Our target is an Hpt domain-containing protein from Sphingobacteriaceae.

Here is its sequence: MSDDNNAPKIDIDLSYLSDVANGSTEFIIDMIDIFIDQTPLYVKQLGLAIQEKNWKTVADISHKIKPTLAFMGVIKARDDMEEIESNARSLENLDEIQSKFNDLEIICNHLFVRLQQLKKELQTKL

And here is the starting nanobody, numbered sequentially along its chain: QVQLVESGGGLVQAGGSLRLSCAASGRTFDIQIVGWFRQAPGKEREIVGAIIWDFPVAYYADSVRGRVTISRDYAQNTVYLQMNSLKPEDTAVYYCAATRDDDFLKALSPKGSDYWGQGTQVTVSS

Computed backbone of the complex, before any changes:
Amino acid sequence: MSDDNNAPKIDIDLSYLSDVANGSTEFIIDMIDIFIDQTPLYVKQLGLAIQEKNWKTVADISHKIKPTLAFMGVIKARDDMEEIESNARSLENLDEIQSKFNDLEIICNHLFVRLQQLKKELQTKL
Amino acid sequence: QVQLVESGGGLVQAGGSLRLSCAASGRTFDIQIVGWFRQAPGKEREIVGAIIWDFPVAYYADSVRGRVTISRDYAQNTVYLQMNSLKPEDTAVYYCAATRDDDFLKALSPKGSDYWGQGTQVTVSS
Repeated sequence: MSDDNNAPKIDIDLSYLSDVANGSTEFIIDMIDIFIDQTPLYVKQLGLAIQEKNWKTVADISHKIKPTLAFMGVIKARDDMEEIESNARSLENLDEIQSKFNDLEIICNHLFVRLQQLKKELQTKL
Repeated sequence: QVQLVESGGGLVQAGGSLRLSCAASGRTFDIQIVGWFRQAPGKEREIVGAIIWDFPVAYYADSVRGRVTISRDYAQNTVYLQMNSLKPEDTAVYYCAATRDDDFLKALSPKGSDYWGQGTQVTVSS
């Protein structure tokens, strides 16, 4: 598979999700399912809004996805969304938005793979 | 700037059901997480459950898990708490609360919420 040397090197930390779950494996599985189901829609909409330079929509979507990224422990991505939101609302540093969005896509793709594997492992332990 | 109004409380026989509503108004875009809390006489206010405002995942405290459901009506900016199989120990004033912070663990604590409703009384008789 192709290697992206510019890919963010973010280790996915599931300790926050584990803390919120308070030992509930079913809660973790539910959370994984919802994240994988809904997050691609937000990412697609954000990408389209950036291409259209619809900065209000860019800011609104970035705002809405932040708690989900924080919840999954992907703090770099959450912080990037906060910066995108701020930049889009103020119309400043707009040239940085595409790069942060590209990072989000890479992080989410890696996260989806790891979350599917985690779900499978958790289901065998039920 | 955000106003929360609970409704739907009342007197119910043990084993019965109630649906509480929390209508949000004002700057509702600022809301990140909504929590339902309750306070029984002589006890501290405790979490019942919480939901991410824009993401359909809900946490439930162990004492109510399996008996309650939190949902949201996106068109009316209203969060519901459906309570089934009610017990006398569920008697309490129920409050909805909201946070502007995307930290879900913070939202599970009464001290972590930015906005509070006035509360609605639920009384479960045997």

Every complex we discuss is a computed model, and every binding outcome is a prediction drawn from those models, not a measurement.

We begin with A58P, in the nanobody's CDR2, where the alanine only grazes target F27. Computed binding stays about level. The proline grazes the same ring, so this position seems to contribute little, and the starting design remains the baseline, our best design so far.

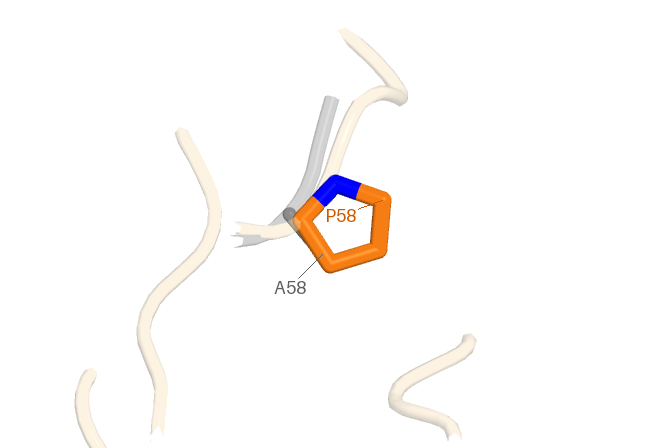
A58P is shown with the old side chain gray and the new one orange; target residues are blue in these close-ups, though none is near enough here. Here and below, any dashes link polar atoms that lie close in one sampled model; the description keeps to bonds found in a majority of the models.

The next step is D102K, in CDR3. The aspartate rests against target P67 and forms a salt bridge with target R78. By the model, the variant is far less likely to bind. It has no reliable placement on the target, but the likely trouble is that an attraction to the arginine becomes a repulsion.

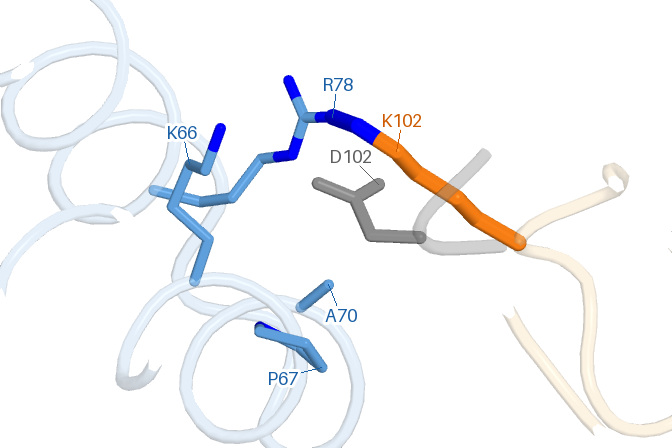
D102K is shown with target K66, P67, A70 and R78.

Now take A58V and Y59F together. Both CDR2 residues face target F27, the alanine brushing it and the tyrosine lying against it. The pair is predicted to be harmless, and the baseline stays. V58 skims target F27 and M31, while F59 skims V20 and F27. Apparently the tyrosine's hydroxyl is dispensable.

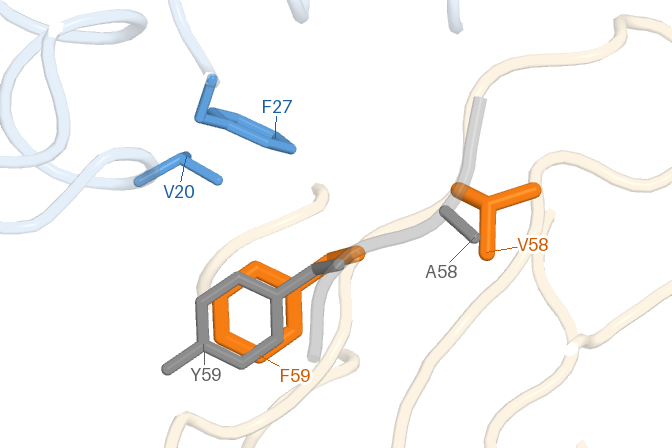
Y59F and A58V appear beside target V20 and F27.

With V57N, we put a polar amide in place of a CDR2 valine that leans on target M31. The design ranks about the same, so we keep the valine. The asparagine touches target M31 and I34. Elsewhere, CDR3 picks up contacts with target A70 and F27, while binder Q32 leaves target P67 and binder D54 loses its backbone hydrogen bond to target Y42. These shifts may cancel out.

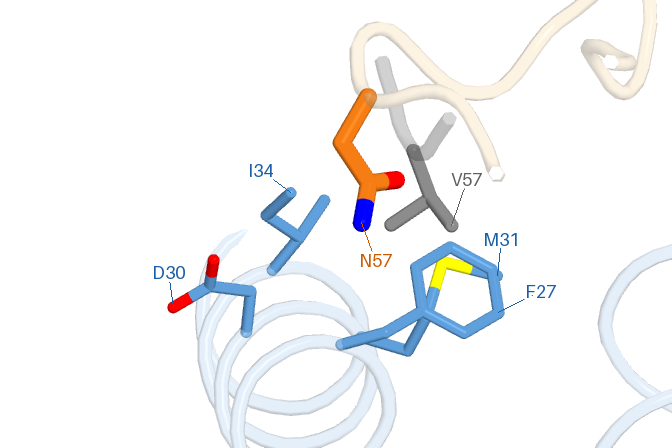
V57N is shown among target F27, D30, M31 and I34.

Let's move to CDR1, with F29S and Q32A. F29 lies against target H63 and R89, its backbone hydrogen-bonded to H63, and Q32 touches target P67. Computed binding goes down, and neither edit is kept. The model gives no dependable pose. Shortening both side chains may remove useful packing, but we cannot say which edit matters.

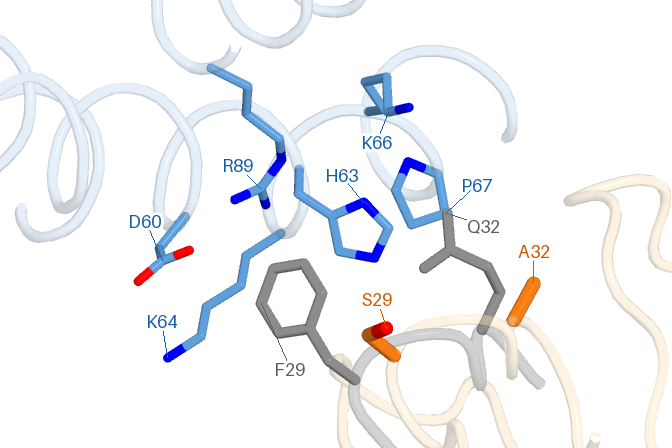
F29S and Q32A appear with target D60, H63, K64, K66, P67 and R89.

Back in CDR3, D102F puts an aromatic ring where the aspartate meets target P67 and pairs with target R78. This is predicted to impair binding severely, and the pose is uncertain. Since a neutral ring and a positive lysine both fare badly, losing the salt bridge is the simplest shared explanation. D102 stays.

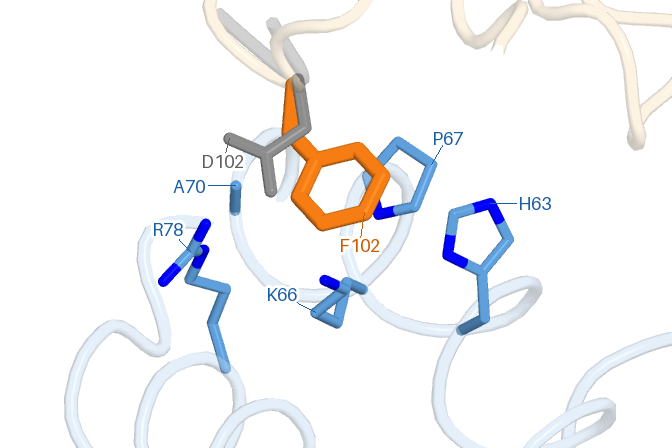
D102F, laid onto the baseline's pose, is shown with target H63, K66, P67, A70 and R78.

Next come D54Y in CDR2 and F104L in CDR3. D54 touches target K64, and F104 sits against target Y16, V20 and F71; their backbones hydrogen-bond to target Y42 and Y16, respectively. The ranking hardly moves, and the baseline is unchanged. Both new residues preserve those contacts. Binder Q32 also engages target H63, and binder I52 shifts from target P67 to M31. Plausibly, the backbone bonds tolerate these side chains, and leucine is hydrophobic and large enough to stand in for the ring.

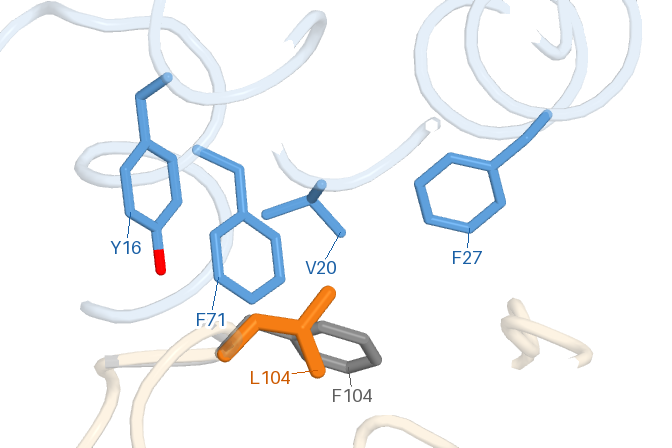
F104L is shown with target Y16, V20, F27 and F71.

What about Y59F with L105D? Y59 contacts target F27. L105, in CDR3, lies against target Y16, D19 and V20, with a backbone hydrogen bond to Y16. The pair ranks far lower and is dropped. There is no trustworthy pose to inspect, but Y59F was tolerated earlier, so suspicion falls on L105D, which would remove hydrophobic contact and bring a negative charge near target D19.

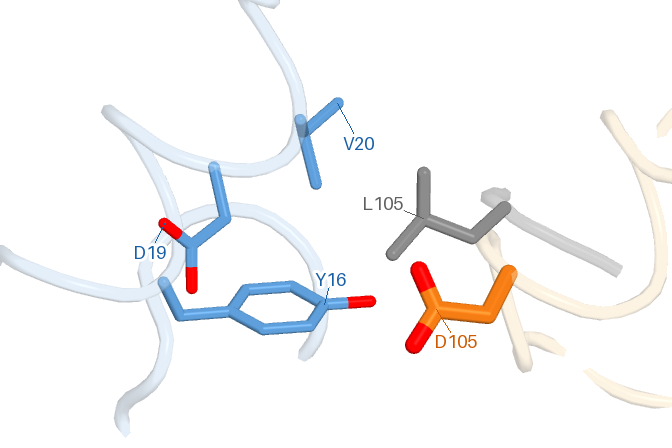
L105D appears beside target Y16, D19 and V20.

This step combines F29Y, where the ring meets target H63 and R89, with L105I, where the leucine meets target Y16, D19 and V20. Computed binding is essentially unchanged, and so is the baseline. Y29 retains its contacts and adds hydrogen bonds to target E85 and R89, while I105 holds Y16 and V20 but loses D19. New hydrogen bonds need not bring a net gain, perhaps because they replace bonds to water.

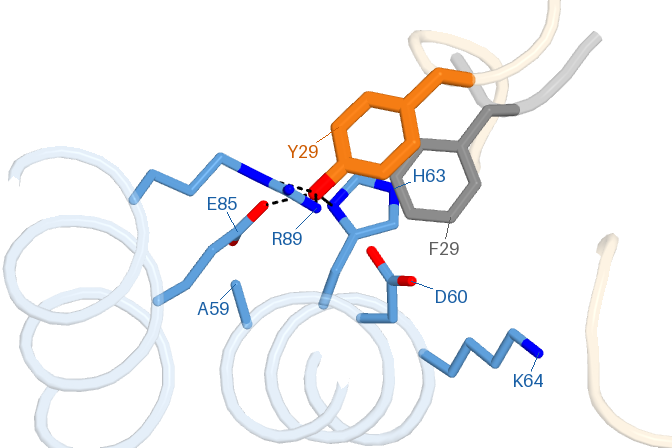
F29Y is shown with target A59, D60, H63, K64, E85 and R89.

Now we pair F29S with D103L. The first removes the ring beside target H63 and R89, and the second replaces a CDR3 aspartate that hydrogen-bonds to target Y16. Together they are predicted to be harmful, and we keep neither. The model cannot place this variant with confidence, so the contacts do not tell us which edit is responsible.

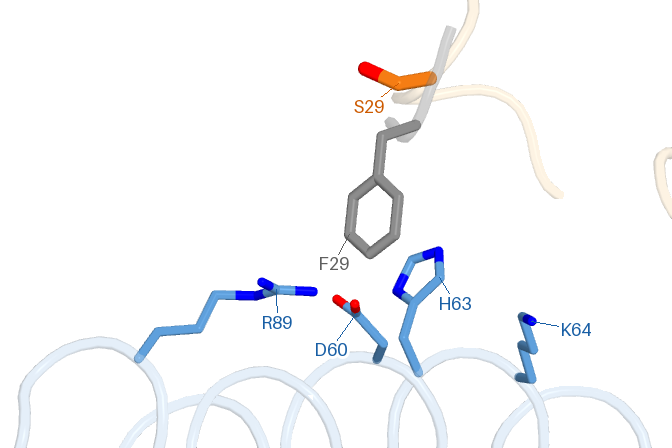
F29S appears with target D60, H63, K64 and R89.

Consider P56I and F104V. The CDR2 proline rests on target I34 and Q38, and the phenylalanine on target Y16, V20 and F71. This design ranks lower and is set aside. I56 makes a backbone hydrogen bond to Q38 but gives up the proline's packing. V104 keeps the same partners, and binder D103 settles against target Y16. The cost could lie in the lost proline contacts, or in valine covering its patch less fully than phenylalanine or leucine.

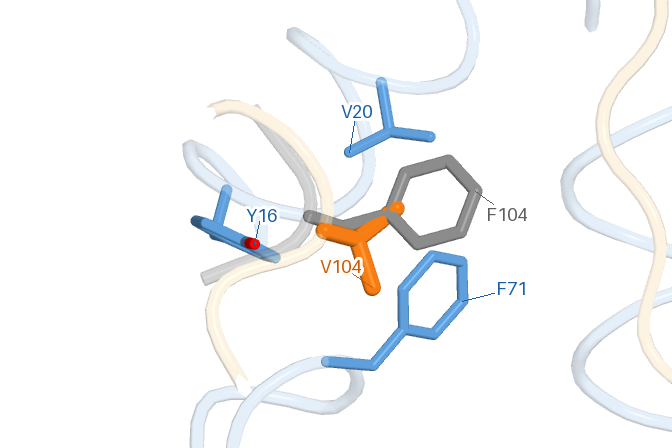
F104V is shown beside target Y16, V20 and F71.

Our next pair is A58P and D103W. Recall that the alanine just brushes target F27, and the aspartate hydrogen-bonds to target Y16. By the model, this design is more likely to bind, and both edits enter the baseline. P58 still only brushes F27, but W103 reaches target A70, I75 and R78. Binder V57 gains target D30, binder F104 trades packing against target Y16 for F27, and binder D54 loses its backbone bond to target Y42.

Since A58P alone was neutral, the tryptophan probably drives the gain. Its broad ring can cover nonpolar surface and lie along an arginine, which the smaller leucine tried here may not manage.

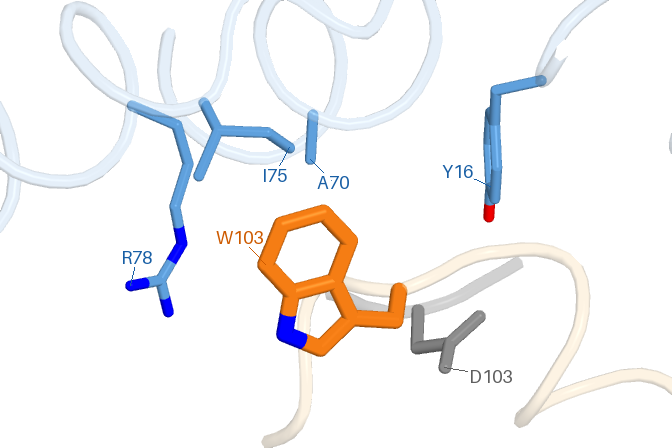
D103W appears with target Y16, A70, I75 and R78.

From this baseline we try F55L and F104Y. F55, in CDR2, nestles among target M31, I34, F35 and T68. F104 touches target V20, F27 and F71, with its backbone bonded to Y16. Computed binding goes down sharply, so both phenylalanines stay. No convincing pose emerges. Leucine may underfill the first site, or the tyrosine's hydroxyl may be unwelcome in the second; this step cannot separate them.

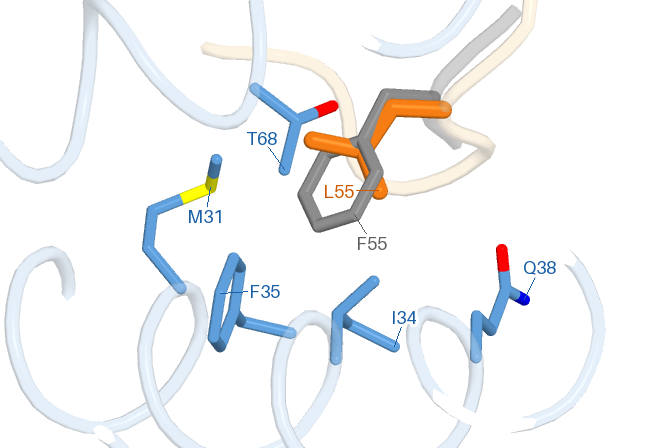
F55L is shown among target M31, I34, F35, Q38 and T68.

Then comes a single edit, L105E. The leucine currently contacts target Y16 and V20 and has its backbone bond to Y16. The edit is predicted to impair binding and is not kept. Glutamate still touches Y16, but that bond and the V20 contact disappear. Binder Q32 gains a hydrogen bond to the backbone of target H63, and binder D102 pairs with target K66 while nearing the negative E82. As with aspartate at 105, an acid probably sits poorly near target D19.

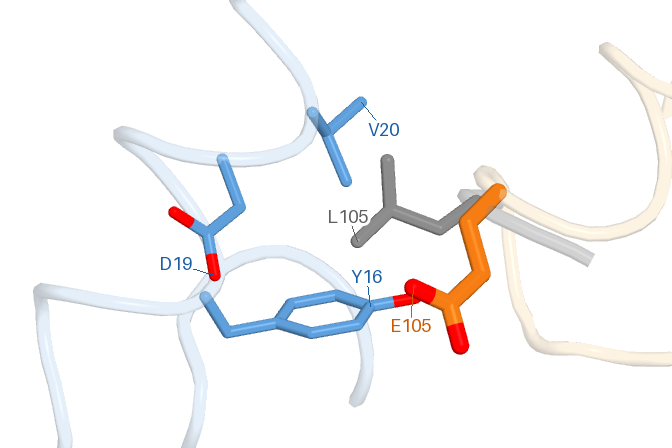
L105E appears with target Y16, D19 and V20.

We return to CDR1 for Q32L, where the glutamine rests on target P67. This edit is predicted to be helpful, and it joins the baseline. Leucine contacts both H63 and P67 on the target, while binder F55 shifts from target M31 and F35 toward Y42. A nonpolar side chain of this size likely fits the histidine and proline rings better than an amide does.

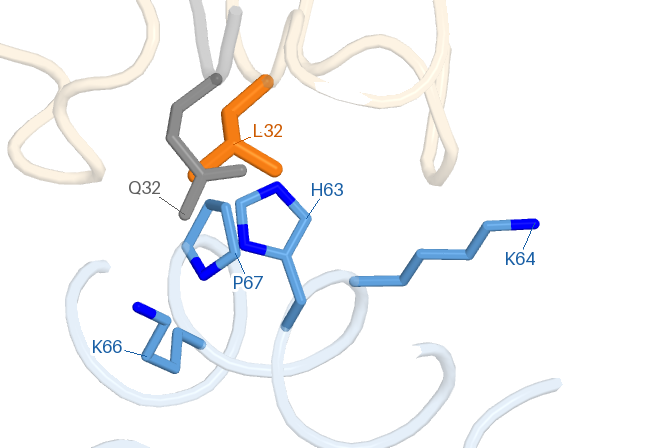
Q32L is shown with target H63, K64, K66 and P67.

In CDR2, we now make D54L and Y59M. The aspartate lies against target K64, and the tyrosine against target F27. The model finds this variant much less likely to bind, and the baseline stands. Without a reliable pose, we can only suggest causes. Position 54 accepted an uncharged tyrosine earlier, so lost charge alone is an unconvincing explanation. Leucine's branched shape, or the missing aromatic ring at 59, may matter more.

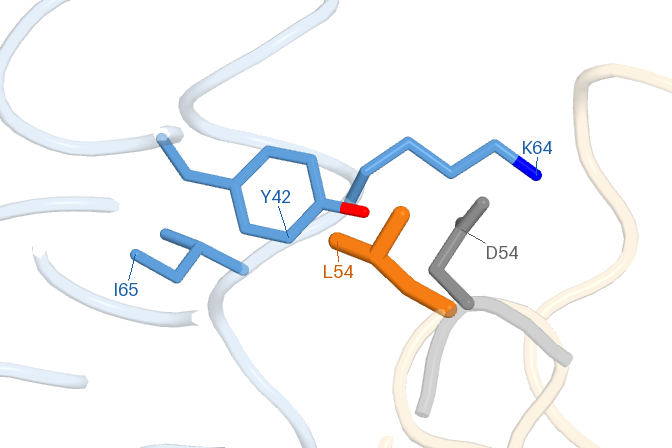
D54L appears beside target Y42, K64 and I65.

Now take F29S with L105K. In the current baseline, F29 makes only glancing contact with target H63, and L105 rests on target Y16 and V20. Computed binding goes up substantially, and both edits are carried forward. S29 just skims target D60 and H63. K105 lies against target Y16 and D19, restores the backbone bond to Y16 and forms a salt bridge with D19. Binder I52 also gains contact with target F71.

The salt bridge is the most plausible reason, and it fits the series at 105: designs with an acid rank lower, the one with isoleucine is level, and the one with lysine ranks higher. Still, neither edit was tested alone. F29S appeared earlier in lower-ranking pairs, but with different partners and when the ring had more contact to lose.

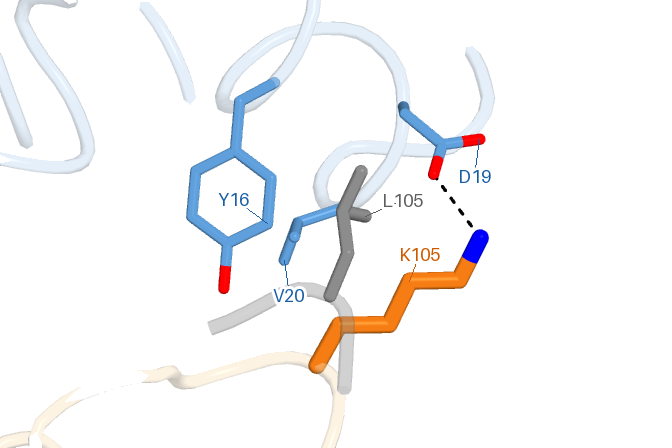
L105K is shown with target Y16, D19 and V20.

That gives us the best design overall, which carries F29S, Q32L, A58P, D103W and L105K and is, by the model, far more likely to bind than the start.

Here is its sequence: QVQLVESGGGLVQAGGSLRLSCAASGRTSDILIVGWFRQAPGKEREIVGAIIWDFPVPYYADSVRGRVTISRDYAQNTVYLQMNSLKPEDTAVYYCAATRDDWFKKALSPKGSDYWGQGTQVTVSS

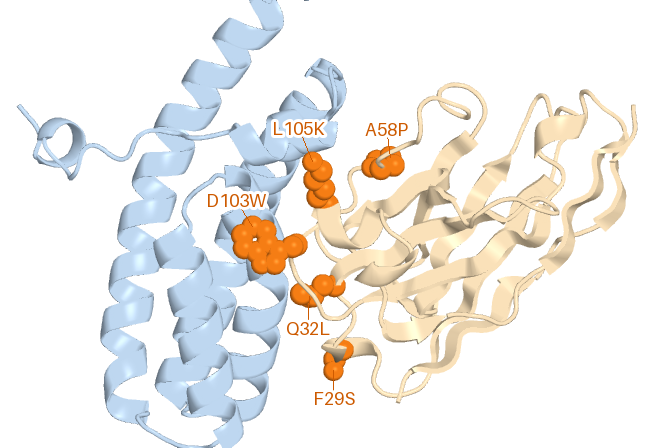
The whole final complex is shown with the target pale blue, the binder pale orange and the side chains that differ from the start as orange spheres.

So what does this target want from a binder? In CDR3, the predictions favor hydrophobic bulk flanked by complementary charges. At one end, binder D102 pairs with target R78, despite the nearby E82; at the other, binder K105 pairs with target D19. Between them, W103 covers target Y16, A70 and R78 in the final model, and F104 covers target V20 and F71. The backbones of 104 and 105 hydrogen-bond to target Y16.

In CDR2, the predictions favor keeping the nonpolar I52, F55, P56 and V57 against the target's helical surface around M31, I34 and F71, and perhaps an aromatic ring at 59. In CDR1, they favor leucine at 32, against target H63, K64 and P67. Binder position 58 seems permissive, and a small residue at 29 appears acceptable in the final setting.

The predictions argue against giving up the binder's acid at 102 or placing one at 105. More tentatively, because the edits came in pairs, they discourage shrinking 32 or 55, replacing the proline at 56, putting valine or tyrosine at 104, and combining leucine at 54 with methionine at 59.